# Side-chain replacements in a minibinder against an FtsJ-domain methyltransferase

The site on the target, a ribosomal RNA methyltransferase FtsJ domain-containing protein from Planctomycetota, posed a problem of mixed chemistry. Built largely from loops, it set aromatic and aliphatic side chains among charged groups and exposed backbone. A binder had to cover the nonpolar surfaces without stranding polar atoms that would otherwise bond to water.

Target sequence: MNFVGRGGQKLAHALSTFSISPAGLTCADLGCNVGGFSDCLLQHGAARVYAVDTGYGALAWKLRNDPRIVVMERTNALHAAPPEPVDLVVIDLGWTPQRHAIPAALTWLKPSGRIISLIKPHYEIHKSESATLLHAGVLADPDAQRIVDRVVAELPSLGVEVRGLTRSPIAGGASKGNKKGNAEWLVHLQPLPPPPTPSPTLPHPTTSNSPSP

Starting minibinder, 73 residues: EMTLGDAMFDLASELEKKYGVSSDDLAAFEKLVSSDDVSLKEKAKVFKDFFKKHGLDKKVKARMDFFINFFKN

Co-folded model of the target and the binder:
Amino acid sequence: MNFVGRGGQKLAHALSTFSISPAGLTCADLGCNVGGFSDCLLQHGAARVYAVDTGYGALAWKLRNDPRIVVMERTNALHAAPPEPVDLVVIDLGWTPQRHAIPAALTWLKPSGRIISLIKPHYEIHKSESATLLHAGVLADPDAQRIVDRVVAELPSLGVEVRGLTRSPIAGGASKGNKKGNAEWLVHLQPLPPPPTPSPTLPHPTTSNSPSP
Amino acid sequence: EMTLGDAMFDLASELEKKYGVSSDDLAAFEKLVSSDDVSLKEKAKVFKDFFKKHGLDKKVKARMDFFINFFKN
Repeated sequence: MNFVGRGGQKLAHALSTFSISPAGLTCADLGCNVGGFSDCLLQHGAARVYAVDTGYGALAWKLRNDPRIVVMERTNALHAAPPEPVDLVVIDLGWTPQRHAIPAALTWLKPSGRIISLIKPHYEIHKSESATLLHAGVLADPDAQRIVDRVVAELPSLGVEVRGLTRSPIAGGASKGNKKGNAEWLVHLQPLPPPPTPSPTLPHPTTSNSPSP
Repeated sequence: EMTLGDAMFDLASELEKKYGVSSDDLAAFEKLVSSDDVSLKEKAKVFKDFFKKHGLDKKVKARMDFFINFFKN
């Protein structure tokens, strides 16, 4: 499949790896940019995609004219009012940390829904470690893996269960004839169920002469 | 502990809230800085030019210098 931009191939890999089909689903694309994720969702049969971006005019014309797309440009995904609960949220919010992106995605999501989020470990390093870990703006693969593992270990505290993790087939920041880009990962998440409330005691049959309390 | 993403997130929020930088200008800036097609040297220039355009290059110099060094090596 050919998608607008490079993002569609990243999401297609995740959909295949996690065995998630968007066919017939209502989806939100948080940080849609040119629409790579949205295009991937549509080509996999999504019924509706809310394409959310803070910018304006970047969404490819073919997607803007697709009746399954609801364009939400000039919209900050971290604060937007979702038009309806969705089945699947896909996230690429640039440098926005997962700890901000995931809570926002949960406000869009049905309780039974799923999140696929793009993790960029070079933006998840601590300021204090950047001089040690970054070499010409690139994080070496072993360090990238360690930072991803740290990020993933923190995700359950945001109210989600981690269902899977896969490395993107495409590095971020790679350019023609230049350095290898930064490794990226996609994570599959589901909302944790709310804590159980005590159930009412079910009525018991009174057909026995058991002593009263 | 603040991540690089946290630092960029906080800067973008401050530029909009305290300095009145429009959402359109912030979105365009974010795209250039995060682009795969923009060299690290050019990202540093984008950062400098953006702060100069909005009269911020002297007011928030430490933050500007931090991100420029991140892009320059």

All structures were modelled rather than measured, so every effect on binding is a prediction. Each round was compared with the baseline, the best design up to that point, and replacements were carried forward only where stated.

Round 1. The binder received leucine in place of Glu1, a terminal loop residue that rested against target His126. The predicted effect on binding was probably negligible. Leucine lay against the same histidine, which suggested that this contact did not depend on a negative charge.

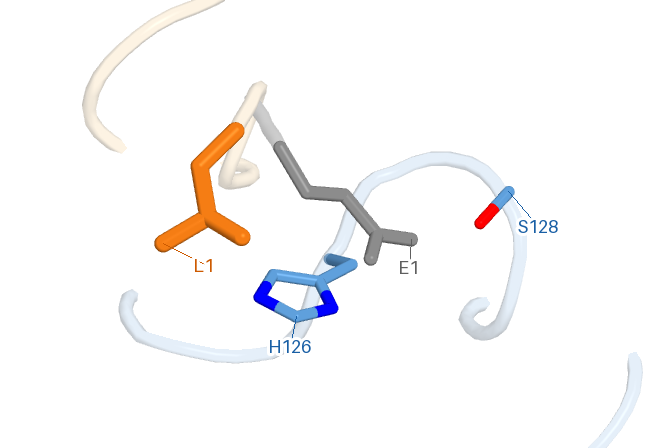
Leucine in place of Glu1, with the old side chain in gray, the new one in orange, and target His126 and Ser128 in blue. These views use one predicted model apiece and draw its polar contacts as dashes; a bond that most other predictions lack is treated as absent in the text.

Round 2. Arginine was tried in place of Glu30, which lay in helix 2 against target Trp95. In predicted binding, this left the binder on par with the baseline. Arg30 found no lasting partner, while binder Ser34 gained a hydrogen bond to Trp95 and binder Phe71 settled against its ring. These gains may have offset the lost contact.

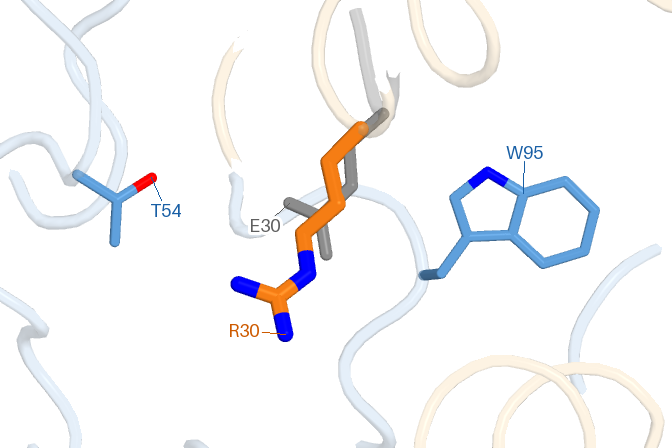
Arginine in place of Glu30, shown with target Thr54 and Trp95.

Round 3. Valine stood in place of Lys31, a helix 2 residue that formed a salt bridge with target Asp53. Computed affinity stayed level. Valine only grazed target Asn33, Asp53, Gly55 and Ala58, so the bridge appeared dispensable, although other contacts also shifted. Binder Asp6 gained a hydrogen bond to target His100, and binder Asp37 took over target Arg6 from its neighbor Asp36.

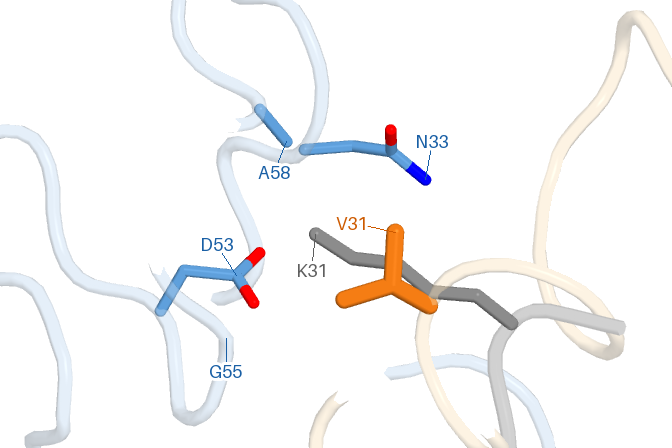
Valine in place of Lys31, shown with target Asn33, Asp53, Gly55 and Ala58.

Round 4. Helix 2 received threonine in place of Val33, which sat against target Trp95. The resulting interface was predicted to bind far better, and this variant became the baseline. Threonine, similar to valine in shape, kept the packing and added a hydrogen bond to Trp95. Giving the tryptophan a polar partner without extra bulk probably explained the gain. Elsewhere, binder Ser34 met target Gly94 and Trp95 and binder Asp6 bonded to target His100, while binder Glu30 and Asp36 lost contacts.

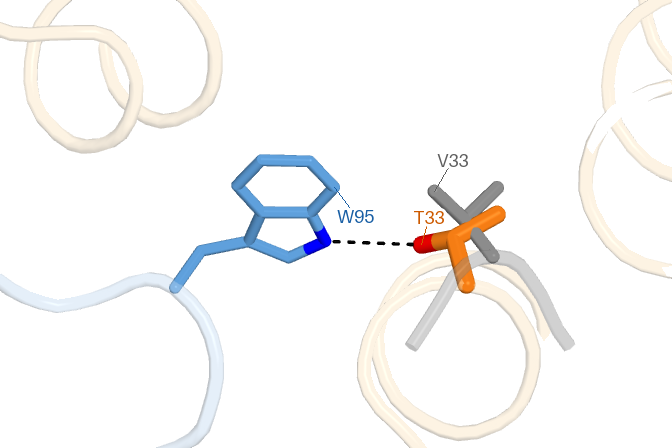
Threonine in place of Val33, shown with target Trp95.

Round 5. Glutamine was put in place of Ser34, which lay in helix 2 against target Gly94 and Trp95. The design ended up a weaker predicted binder. Glutamine touched both residues, but binder Lys31 parted from target Asn33, and binder Leu40 from target Gly137. The longer side chain may have nudged the binder out of its close fit.

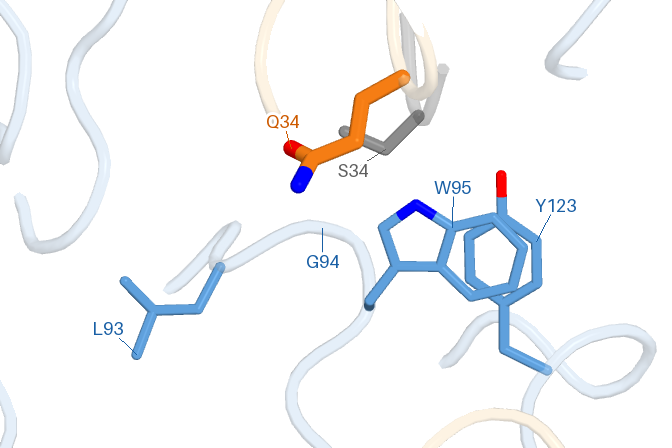
Glutamine in place of Ser34, shown with target Leu93, Gly94, Trp95 and Tyr123.

Round 6. This round combined glutamate in place of Met2 with threonine in place of Leu40. Met2 shared a backbone hydrogen bond with target Lys127, and Leu40, in helix 3, leaned on target Gly137. Modelled association was comparable to the baseline. Glu2 kept the bond, as suited an interaction that needed no side chain. Thr40 only brushed target Ala136 and Gly137, suggesting that leucine had contributed little, although opposing effects could have cancelled.

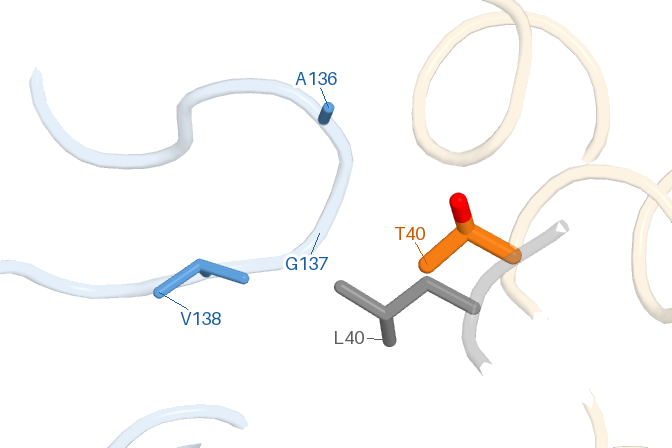
Threonine in place of Leu40, shown with target Ala136, Gly137 and Val138.

Round 7. Helix 1 received phenylalanine in place of Leu4, which nestled among target Tyr123, Ile125, Lys127 and Ser130. The prediction was a probable impairment of binding. Phe4 retained the backbone hydrogen bond to Ile125 but packed only against Tyr123, and binder Phe67 lost touch with target Trp95. The rigid ring apparently fitted this recess less well than a branched aliphatic chain.

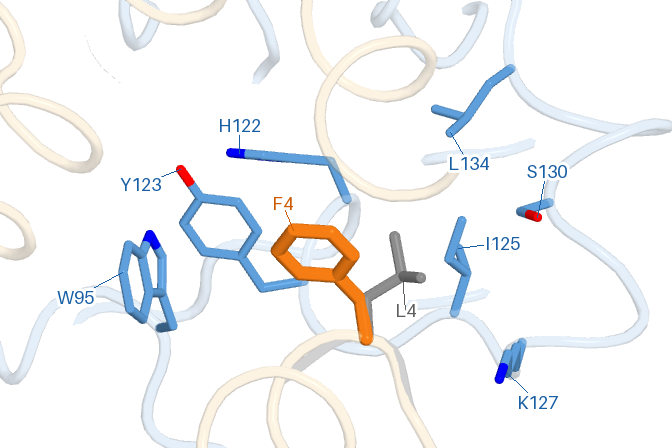
Phenylalanine in place of Leu4, with target residues including Tyr123, Ile125, Lys127 and Ser130.

Round 8. Alanine was tried in place of Lys31, which touched target Asn33 and paired with target Asp53. In expected binding, the variant matched the baseline. Alanine barely reached Asn33 and could form no salt bridge. As with valine, the loss seemed cheap, perhaps because the ion pair had scarcely repaid the cost of shedding water.

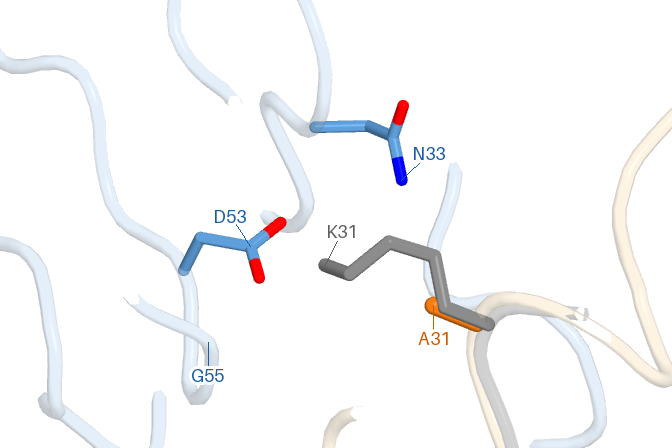
Alanine in place of Lys31, shown with target Asn33, Asp53 and Gly55.

Round 9. Methionine stood in place of Val38, a loop residue in glancing contact with target Gly173. Predicted affinity fell. Methionine made no steady contact, and three interactions disappeared elsewhere: binder Asp6 with target His100, binder Ser34 with target Trp95, and the backbone bond from binder Phe70 to target Gly137. Local contacts did not explain the result, though valine may have helped shape the binder loop.

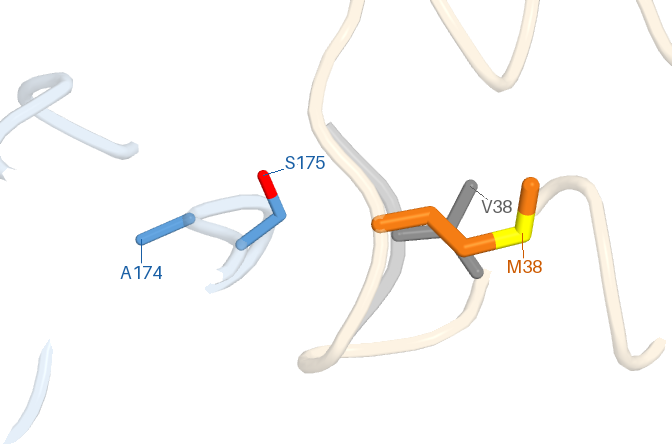
Methionine in place of Val38, shown with target Ala174 and Ser175.

Round 10. The binder received asparagine in place of Asp24 and phenylalanine in place of Leu40. Asp24, in helix 2, formed a salt bridge with target Arg74, while Leu40 touched target Gly137. The modelled interface bound worse. Neutral Asn24 hardly reached Arg74, whereas Phe40 spread across target Ala136, Gly137 and Val138. The lost charge pair was a plausible cause, but it could not be separated from the added bulk.

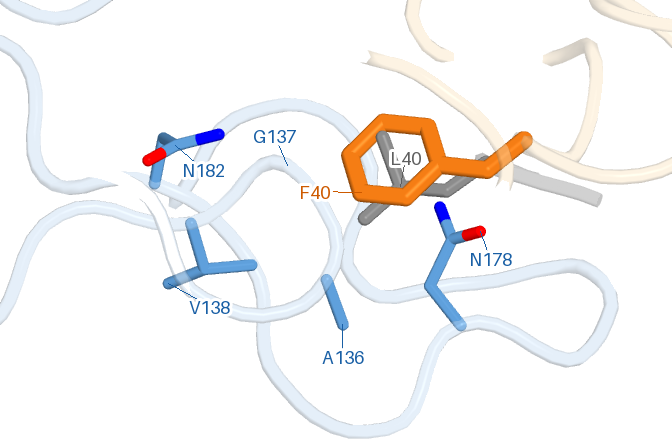
Phenylalanine in place of Leu40, with target residues including Ala136, Gly137 and Val138.

Round 11. Tyrosine in place of Phe9 was paired with valine in place of Phe66. The original rings, in helices 1 and 4, lay against target Leu78 and Lys127, respectively. With both replacements, the design came out a weaker predicted binder. Tyr9 merely skimmed target His79, and Val66 held no steady contact. Either the added hydroxyl or the smaller side chain could have been responsible.

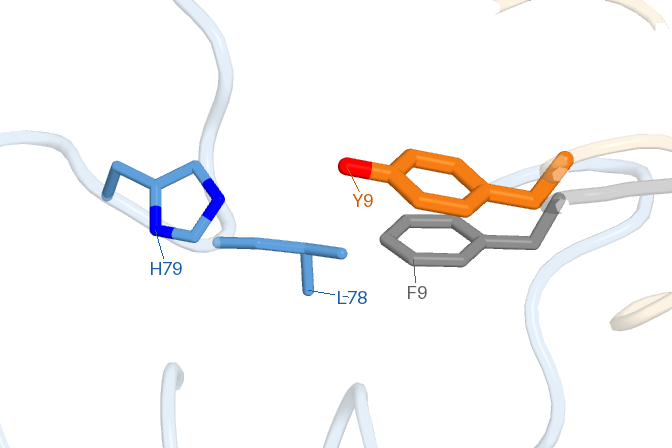
Tyrosine in place of Phe9, shown with target Leu78 and His79.

Round 12. The variant carried phenylalanine in place of Met8 and asparagine in place of Leu40. Met8, in helix 1, rested on target Trp95, and Leu40 on target Gly137. Predicted association was favored over the baseline, and both replacements were carried forward. Phe8 packed against Trp95, Asn40 hydrogen-bonded to the backbone of target Ala136, and binder Ser34 reached target Tyr123. Contact between aromatic rings and an amide suited to exposed backbone could each have helped, but neither was tested alone.

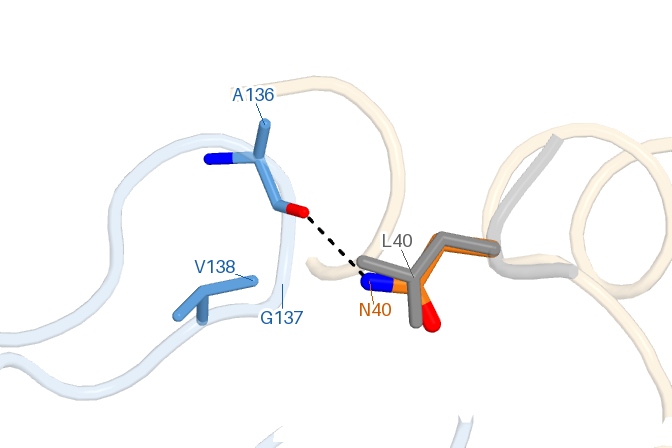
Asparagine in place of Leu40, shown with target Ala136, Gly137 and Val138.

Round 13. Helix 4 received leucine in place of Lys72, which lightly touched target Ala136. The predicted result was a probable wash. Leucine remained just as peripheral, so it presumably buried little additional nonpolar surface. Binder Glu1 gained a hydrogen bond to target His126, while binder Asp36 lost its backbone bond to target Gly173.

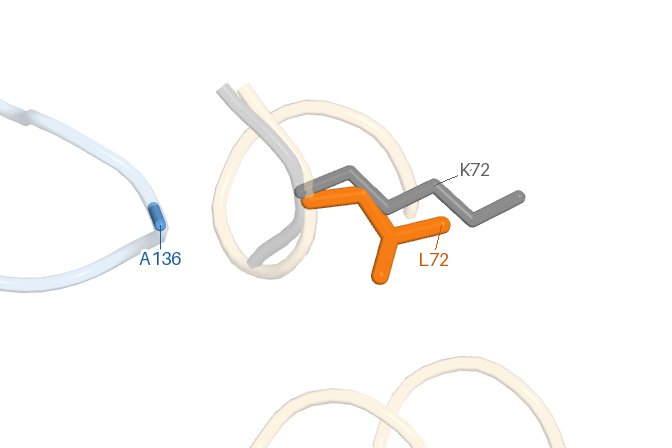
Leucine in place of Lys72, shown with target Ala136.

Round 14. Leucine was put in place of Phe9, which in this baseline contacted target Trp95 and Thr96. In predicted binding, the variant was superior, and it became the baseline. Leu9 packed against Thr96 alone, and binder Asp36 now used its side chain instead of its backbone to bond with target Gly173. The contacts offered no clear explanation, though a smaller nonpolar residue may have fitted more easily beside binder Phe8.

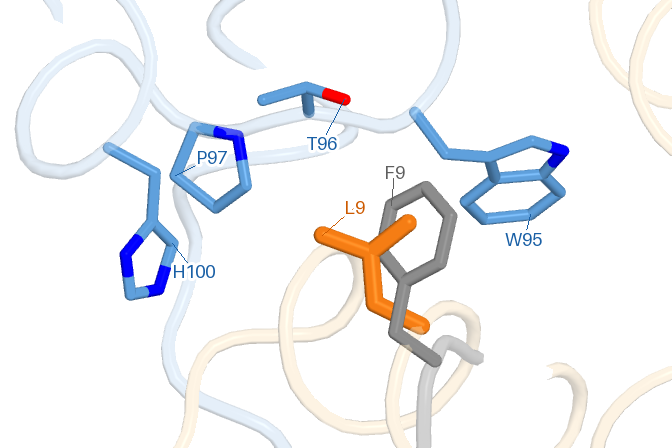
Leucine in place of Phe9, shown with target Trp95, Thr96, Pro97 and His100.

Round 15. Isoleucine stood in place of Leu4, which still sat among target Tyr123, Ile125, Lys127 and Ser130. Computed affinity held level. Isoleucine kept the backbone bond to Ile125 and most of the packing, trading Ser130 for target Trp95. The recess seemed to accept either branched aliphatic residue more readily than phenylalanine.

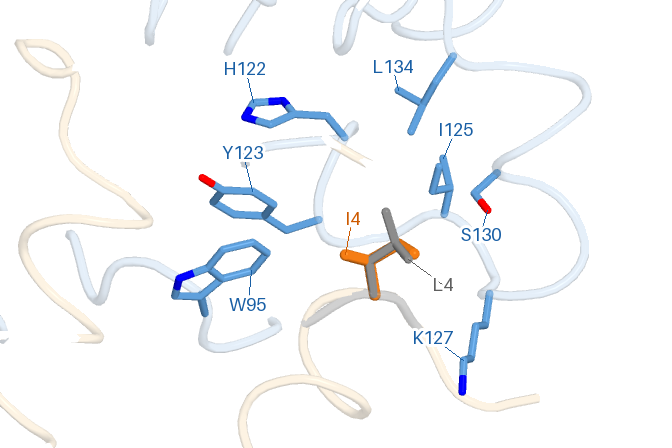
Isoleucine in place of Leu4, with target residues including Trp95, Tyr123, Ile125 and Lys127.

The best design came from round 14 and carried Phe8, Leu9, Thr33 and Asn40. It was predicted to bind far better than the starting design, and its interface was modelled with confidence.

Final sequence: EMTLGDAFLDLASELEKKYGVSSDDLAAFEKLTSSDDVSNKEKAKVFKDFFKKHGLDKKVKARMDFFINFFKN

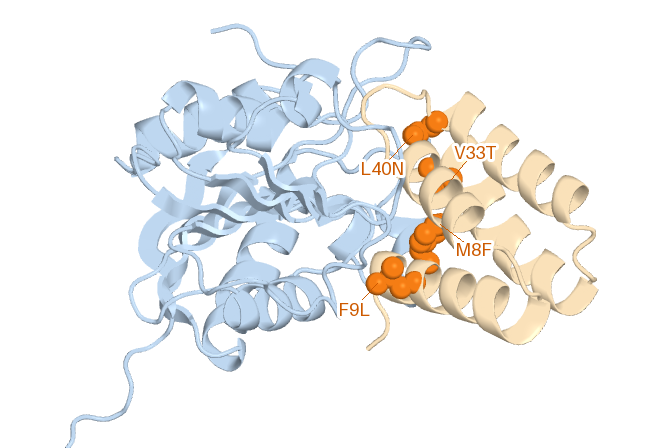
The final complex, with the target in pale blue, the binder in pale orange, and side chains that differ from the start as orange spheres.

The predictions favored surrounding target Trp95 with nonpolar packing and a compact hydrogen-bonding partner. Binder Thr33 gave the largest gain, and binder Phe8, Ser34, Phe67 and Phe71 completed the contacts with that tryptophan. The binder also fared best with leucine or isoleucine at position 4, beside its backbone bonds to target Tyr123, Ile125 and Lys127, and with leucine at position 9. Support for its Phe8, the amide of Asn40, the charge of Asp24 and the ring of Phe66 came only from paired replacements.

Binder positions 1, 2, 30, 31 and 72 tolerated the residues tried. The predictions argued against phenylalanine at position 4, glutamine at 34 and methionine at 38, each of which added bulk and cost contacts elsewhere in the interface.